# Pairing a minibinder with a GAF and ANTAR domain-containing protein

The target, from Actinomycetes: MTPARSSRVVGRREGPCYDAIDREPVLVANELRHDQRWPRYVPRAVAQGVKAQMGLRLFIEQETLGGLNLYSTQTDTIDPHLQHLAELFATHAALALGKARRIEDLTTALQTRKVIGQALGIVMERYQLDEDRAFQFMVRVSSHTNVKLRDIAQELVDQANSPKKRRTDA

The starting binder, 77 residues long: MDAEMRRLLRRLRAAARALADDDDVVDDDDDDDDEVEVEEEEDDDGRRIRTIRFPFRFEGGPWYWVLLTRRDDDDDD

Predicted starting complex, target first:
């Protein structure tokens, strides 16, 4: 029948999947009860009936996007056909997850570009600077204050959008 | 065997797509997806981690738990 649905053991930040990120894209722990690599994880996993585990890192280039994990409660090994299939799939999953992250990055980048452009206009008008000099001004402020450029731009735009704020400039 | 491998691939692809789309976790009524569960947690850096899990086995073989996890990017560098 369907195996027990205990997930409390698999959510920890120690184990084959999480340790694969630094060394290898794939980690297999057959006969998990004898494995000494994860001294806090292994006793809990074994108490829940886990006998073998496989973790695969899902990544593109230098960035880990997630993981694929397989557990067996009935055998001391992970089926070699399942291992090969999981490895083949990991490339496809990494690409799909990478596309989703790129879409999120593009949306954030578009919003950031909009806010920076608005702030450039404010700086150009306020300080009588051309676009290049206004941009360099904002970059210098960002570098000097260690505040991200988008946050400086957002503050400028927020001030300009305040409907009740009276100008008190000298 | 080939049919079972294709079934696992189909489930893994559906899980990856659900995690990639961020908000596509709503099931449509009674299909085989009732065994698919989504969990959320945070890593040490505050990034959201989502996991889809389901049971799987080849015919006559042992049961496995299959877990696909996505770690969301952290914008706050």
């Amino acid at each position: 029948m369907t195996p027990a649905r205990s997930s409390r053991v698999v959510g920890r930040r120690e184990g084959p999947c999480y340790d694969a990120i630094d060394r290898e894209p794939v980690l297999v722990a057959n006969e998990l009860r004898h494995d000494q690599r994860w001294p806090r994880y292994v006793p809990r996993a074994v108490a829940q009936g886990v006998k073998a585990q496989m973790g695969l890192r899902l990544f593109i280039e230098q960035e880990t996007l997630g993981g694929l994990n397989l557990y067996s409660t009935q055998t001391d090994t992970i089926d070699p056909h399942l291992q090969h299939l999981a490895e083949l799939f990991a490339t496809h999953a990494a690409l799909a997850l990478g596309k989703a992250r790129r879409i999120e990055d593009l949306t954030t980048a578009l919003q950031t570009r909009k806010v920076i452009g608005q702030a450039l206009g404010i700086v150009m008008e306020r300080y009588q600077l051309d676009e290049d000099r206004a941009f360099q001004f904002m970059v210098r402020v960002s570098s000097h204050t260690n505040v991200k450029l988008r946050d400086i731009a957002q503050e400028l735009v927020d001030q300009a959008n305040s409907p009740k704020k009276r100008r008190t400039d000298a | 065997m080939d049919a079972e491998m294709r079934r696992l691939l189909r489930r893994l692809r559906a899980a990856a797509r659900a995690l990639a789309d961020d908000d596509d976790v709503v099931d449509d009524d009674d299909d085989d997806d009732d065994e698919v569960e989504v969990e959320e947690e945070e890593d040490d850096d505050g990034r959201r981690i989502r996991t889809i899990r389901f049971p799987f086995r080849f015919e006559g073989g042992p049961w496995y738990w299959v877990l696909l996890t996505r770690r969301d990017d952290d914008d706050d560098d």

The site combines a strand edge with a helical surface. The binder's third strand forms backbone hydrogen bonds with target L65, G67, N69 and Y71, while its helix rests against target L85, F89 and A93. All structures and binding effects here are computed, and only experiments could confirm them. Each round applies substitutions to the best binder so far, the working design.

## The helical surface and the rim

Round 1 makes L8P and L12V in the binder's helix, where the leucines touch target L85 and F89, respectively. The prediction is about level, and the working design stands. P8 now meets target F89, and V12 meets F89 and A93. Proline usually strains a helix, but both replacements are nonpolar, which may suffice here.

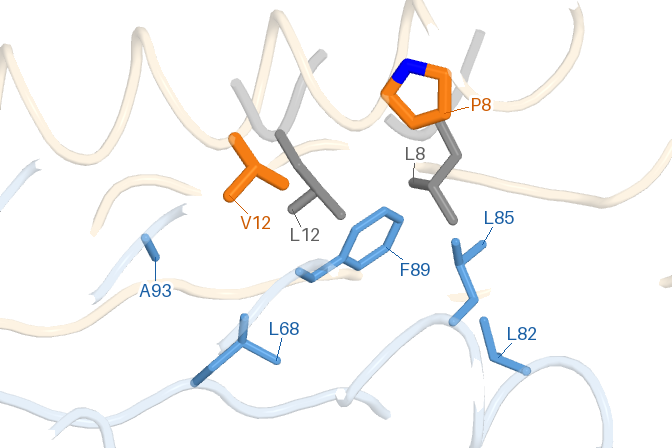
L8P and L12V near target L85, F89 and A93, with old side chains gray, new ones orange and target residues blue. Throughout, dashed lines are the polar contacts of just the one model drawn; the text follows the consensus of the predictions, so the two can differ.

Round 2 pairs R53H, on the second strand beside target S7, with D77Q, at a tail position without steady contact. Binding is expected to be much the same, so neither is kept. H53 lies against target R5, and Q77 stays free. This flexible rim seems not to require arginine.

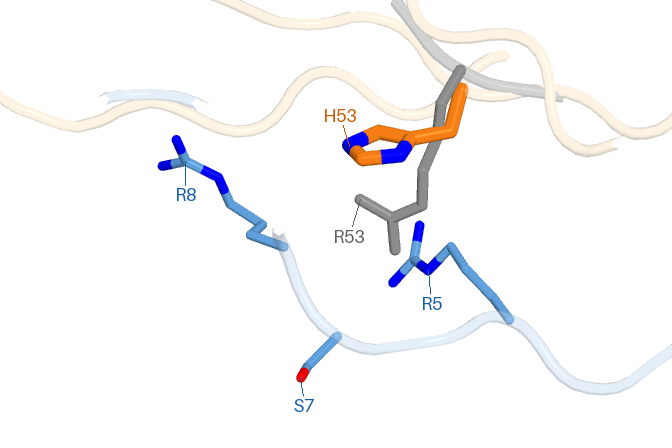
R53H beside target R5, S7 and R8.

Round 3 brings L12A and R70M. Binder L12 covers target F89, while third-strand R70 leans on target L97 and forms a salt bridge with E104. The variant comes out behind in the prediction and is dropped. A12 and M70 keep their nonpolar partners, but the salt bridge disappears. The lost charge, alanine's smaller surface or both could be responsible.

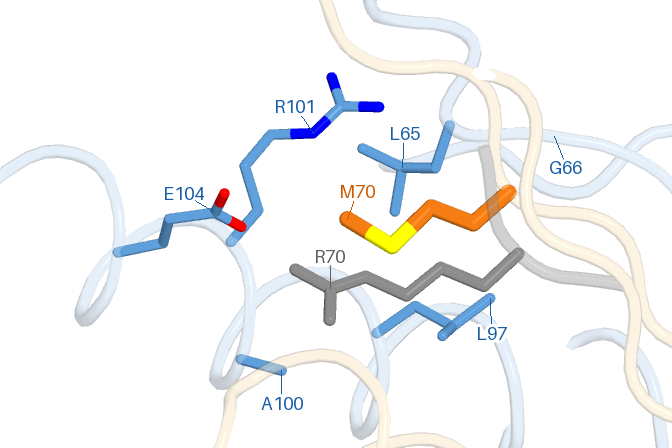
R70M near target L97, R101 and E104.

Round 4 changes the second strand with R53N and F58S, whose original side chains touch target S7 and L82, respectively. By the model, binding is about as likely as before, and the working design stays. N53 meets target R5, while S58 has no steady partner. The ring may be dispensable because binder Y64 also covers target L82.

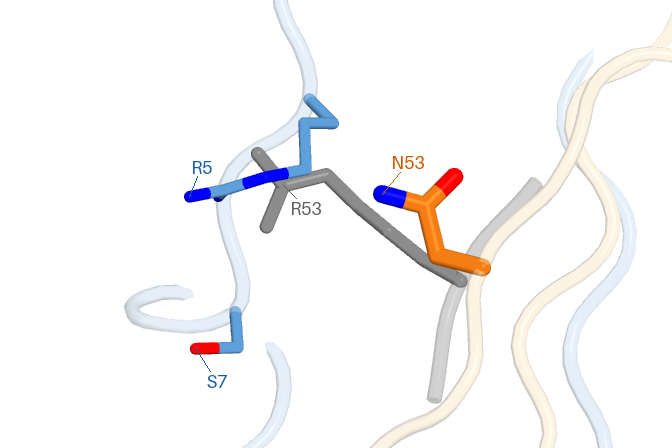
R53N beside target R5 and S7.

Round 5 introduces D75E and D76R in the tail, where neither aspartate holds a steady contact. Predicted binding hardly moves, and both are set aside. E75 remains free and R76 only grazes target R150, so even a charge reversal probably has little to act on.

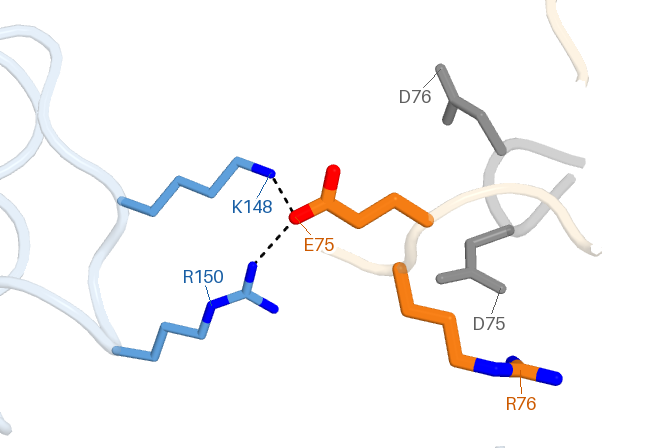
D75E and D76R near target K148 and R150, with the old binder laid onto the new pose.

## The paired strand and its neighbors

Round 6 makes W63S and T69F on the third strand. Binder W63 touches target M1, T2, P3 and Q74, and T69 pairs with target G67 through the backbone. The variant is expected to be a stronger binder and becomes the working design. S63 gives up the target's N-terminus but retains a backbone hydrogen bond to Q74. F69 preserves the pairing and adds packing against target C17, I21, G66 and G67. Extra nonpolar burial could help, as could releasing a flexible terminus; this round cannot separate them.

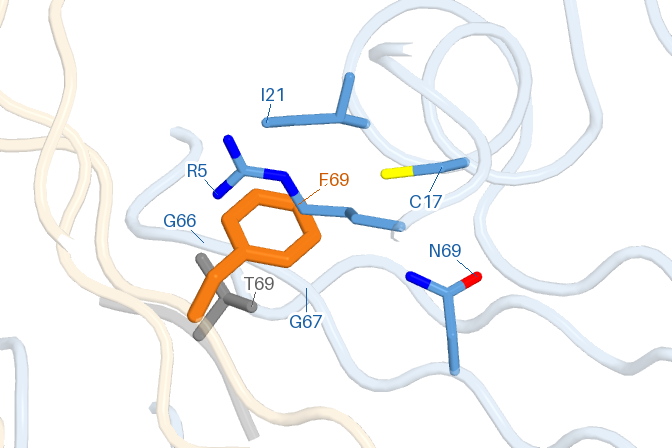
T69F among target C17, I21, G66 and G67.

Round 7 tests F69S, replacing the ring beside target C17 and I21, with D72G, at a loop residue that skims target R101. The prediction shows no clear difference, and the working design remains. S69 loses the packing but still pairs with target G67, and G72 stays marginal. Position 69 appears to matter more for its backbone than for a ring.

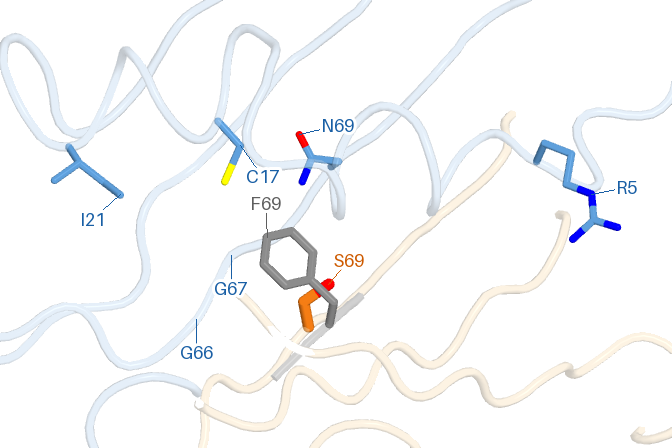
F69S near target C17, I21 and G67.

Round 8 combines D34I in a loop with E42V on the first strand. Neither acidic residue has a steady target contact in the working design. This variant falls far behind in the prediction and is discarded. The new side chains find no steady partners, yet the pose shifts and binder E41 loses a salt bridge to target R8. Local contacts do not explain so large a drop, though exposed nonpolar groups might unsettle the binder.

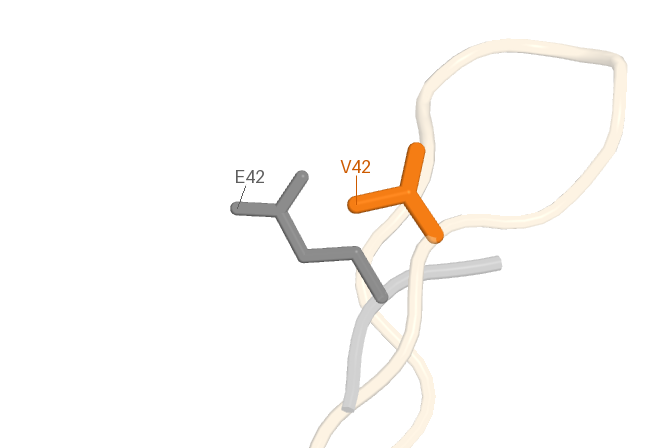
E42V, with no target residue close enough to be drawn.

Round 9 joins A16L to F69S. Helix residue A16 only brushes target F89, A93 and L97, while binder F69 lies against target C17, I21, G66 and G67. The pair comes out ahead in the prediction, and both enter the working design. L16 settles against target F89, A93, A96 and L97, and S69 maintains the backbone pairing. Leucine plausibly fills hydrophobic space that alanine leaves open. That fits the level result with F69S in round 7, although A16L is never tested alone.

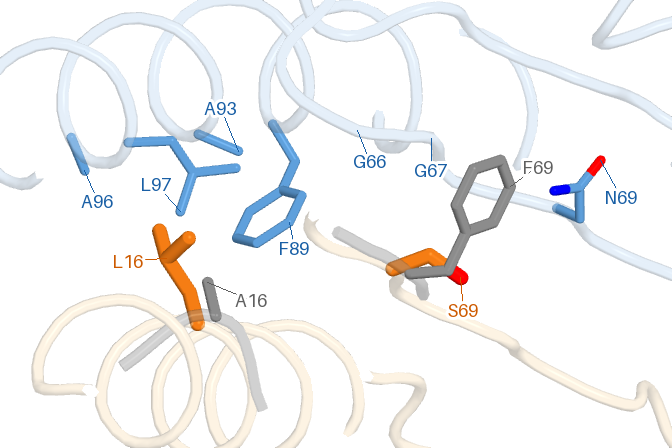
A16L near target F89, A93, A96 and L97, and F69S near target G67.

## The seam between strand and helix, and its margins

Round 10 makes Y64E and R70K on the third strand. Binder Y64 nestles against target S72, I78 and L82 and hydrogen-bonds to the D79 backbone; R70 engages target L97 and E104. By the model, the variant is far less likely to bind, and it is rejected. No reliable pose emerges from which to read contacts. Glutamate would put charge into a largely nonpolar niche, and lysine offers less reach than arginine, so either could contribute.

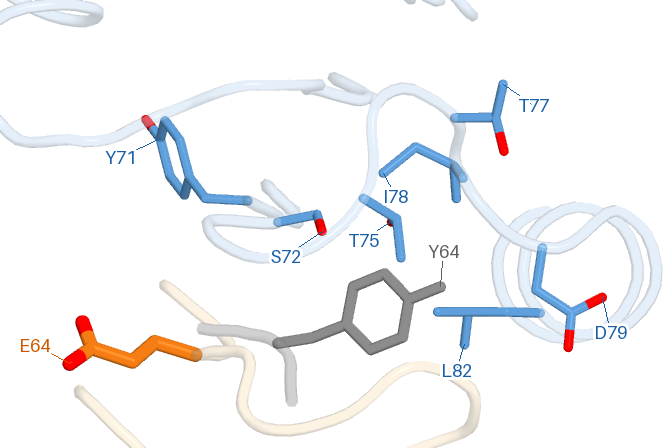
Y64E near target S72, I78, D79 and L82, with the variant laid onto the earlier design's pose.

Round 11 alters the first strand with E40I and E41D. Binder E40 has no steady partner, and E41 touches target R5. Expected binding is essentially unchanged, so the working design holds. I40 stays clear of the target, while D41 meets R8 instead. The target's flexible, arginine-rich N-terminus may accommodate either acid.

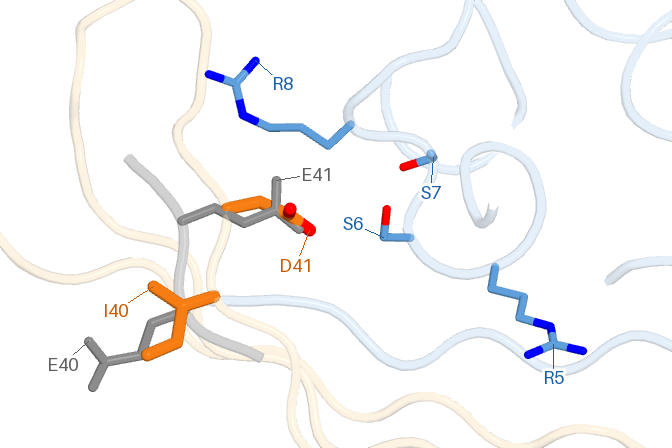
E40I and E41D beside target R5, S6, S7 and R8.

Round 12 tries A20M and P62N. Helix residue A20 lightly touches target L97, A100 and E104, and third-strand P62 rests on target T75. The two designs are roughly tied in the prediction, and neither substitution carries forward. N62 keeps target T75. M20 reaches target A96, but binder L16 loses that contact, and binder S63 loses its bond to target Q74. The added bulk may simply redistribute packing.

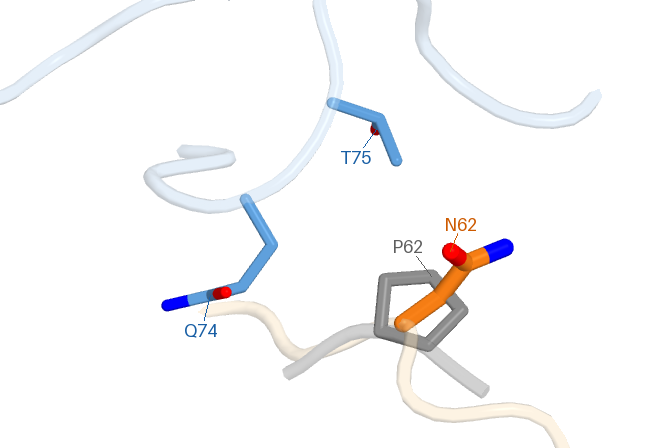
P62N beside target Q74 and T75.

Round 13 couples M5H with V66T. Helix residue M5 lies against target H81 and L85, and third-strand V66 against target L70. The result is expected to be a much weaker binder and is not kept. The model cannot place it with confidence. Both substitutions bring polar groups to hydrophobic contacts, a plausible cost that cannot be assigned to either alone.

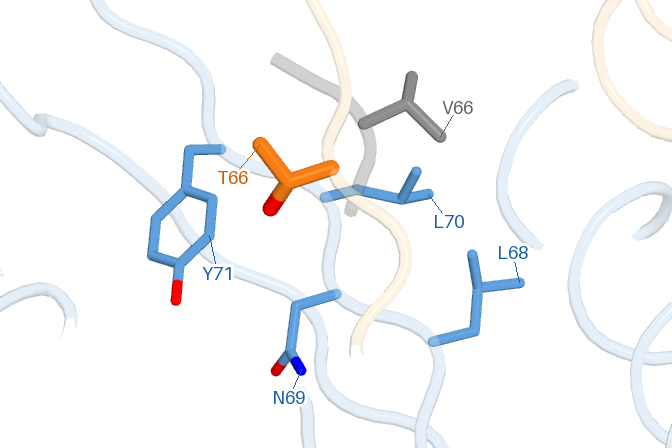
V66T near target L68 and L70, with the variant laid onto the earlier design's pose.

Round 14 makes R13M and V66L. Helix residue R13 just reaches target F89, and binder V66 touches target L70. Predicted binding stays about even, leaving the working design in place. M13 contacts target F89 and H92, L66 retains L70, and binder F58 slips off target L82. Set beside round 13, this suggests that position 66 tolerates extra size if it stays nonpolar.

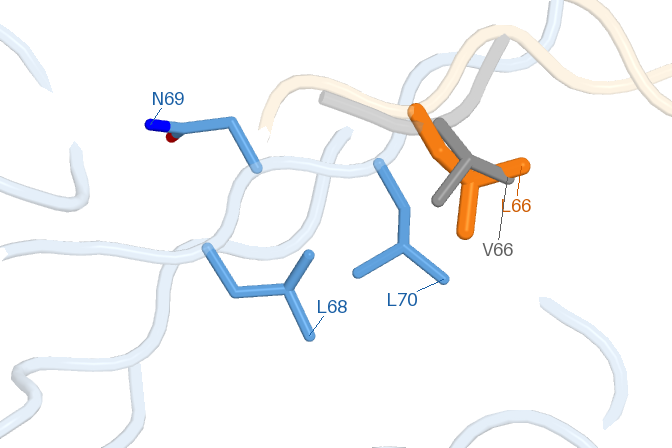
V66L beside target L68, N69 and L70.

Round 15 pairs L8I with R70P. Helix residue L8 touches target L85, and binder R70 contacts target L97 and E104. The variant comes out far behind in the prediction and is dropped. With no trustworthy pose, the cause is uncertain. Proline would remove the salt bridge and could distort the paired strand, while isoleucine is the milder change, at a position that tolerated proline in round 1.

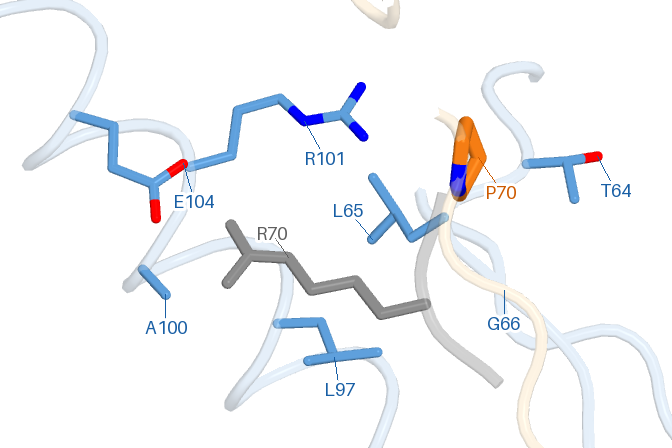
R70P near target L65, L97 and E104, with the variant laid onto the earlier design's pose.

## The whole interface

The best design overall comes from round 9: MDAEMRRLLRRLRAALRALADDDDVVDDDDDDDDEVEVEEEEDDDGRRIRTIRFPFRFEGGPSYWVLLSRRDDDDDD

It differs from the start by A16L, W63S and T69S. It is expected to be a much stronger binder, and its modelled interface is confident.

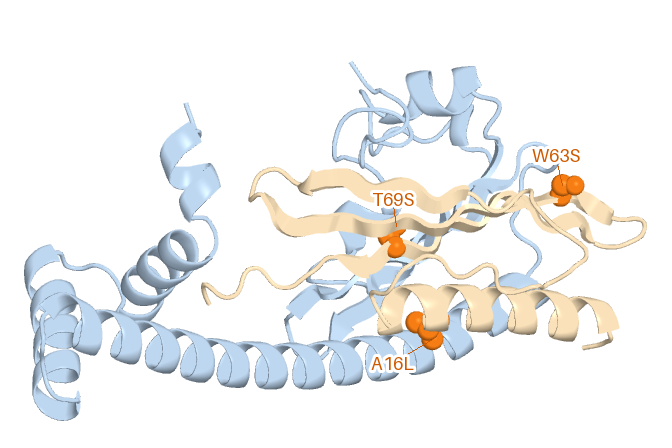
The final complex, with the target pale blue, the binder pale orange and side chains that differ from the start as orange spheres.

The predictions favor a binder strand that pairs with target L65 through Y71, backed by a nonpolar helix face. Binder positions 5, 8, 9 and 12 cover target L85 and F89, and leucine at 16 extends that cover to A93, A96 and L97. Along the strand, they favor tyrosine at 64 beside target I78 and L82, valine or leucine at 66 against target L70, and arginine at 70 reaching target E104. Serine suffices at 63 and 69, while position 53 and the tail tolerate the changes tried.

The predictions argue against polar groups at 5, 64 or 66, alanine at 12, replacing R70, and nonpolar residues at 34 and 42. Each warning rests on paired substitutions, so any single position's share remains uncertain.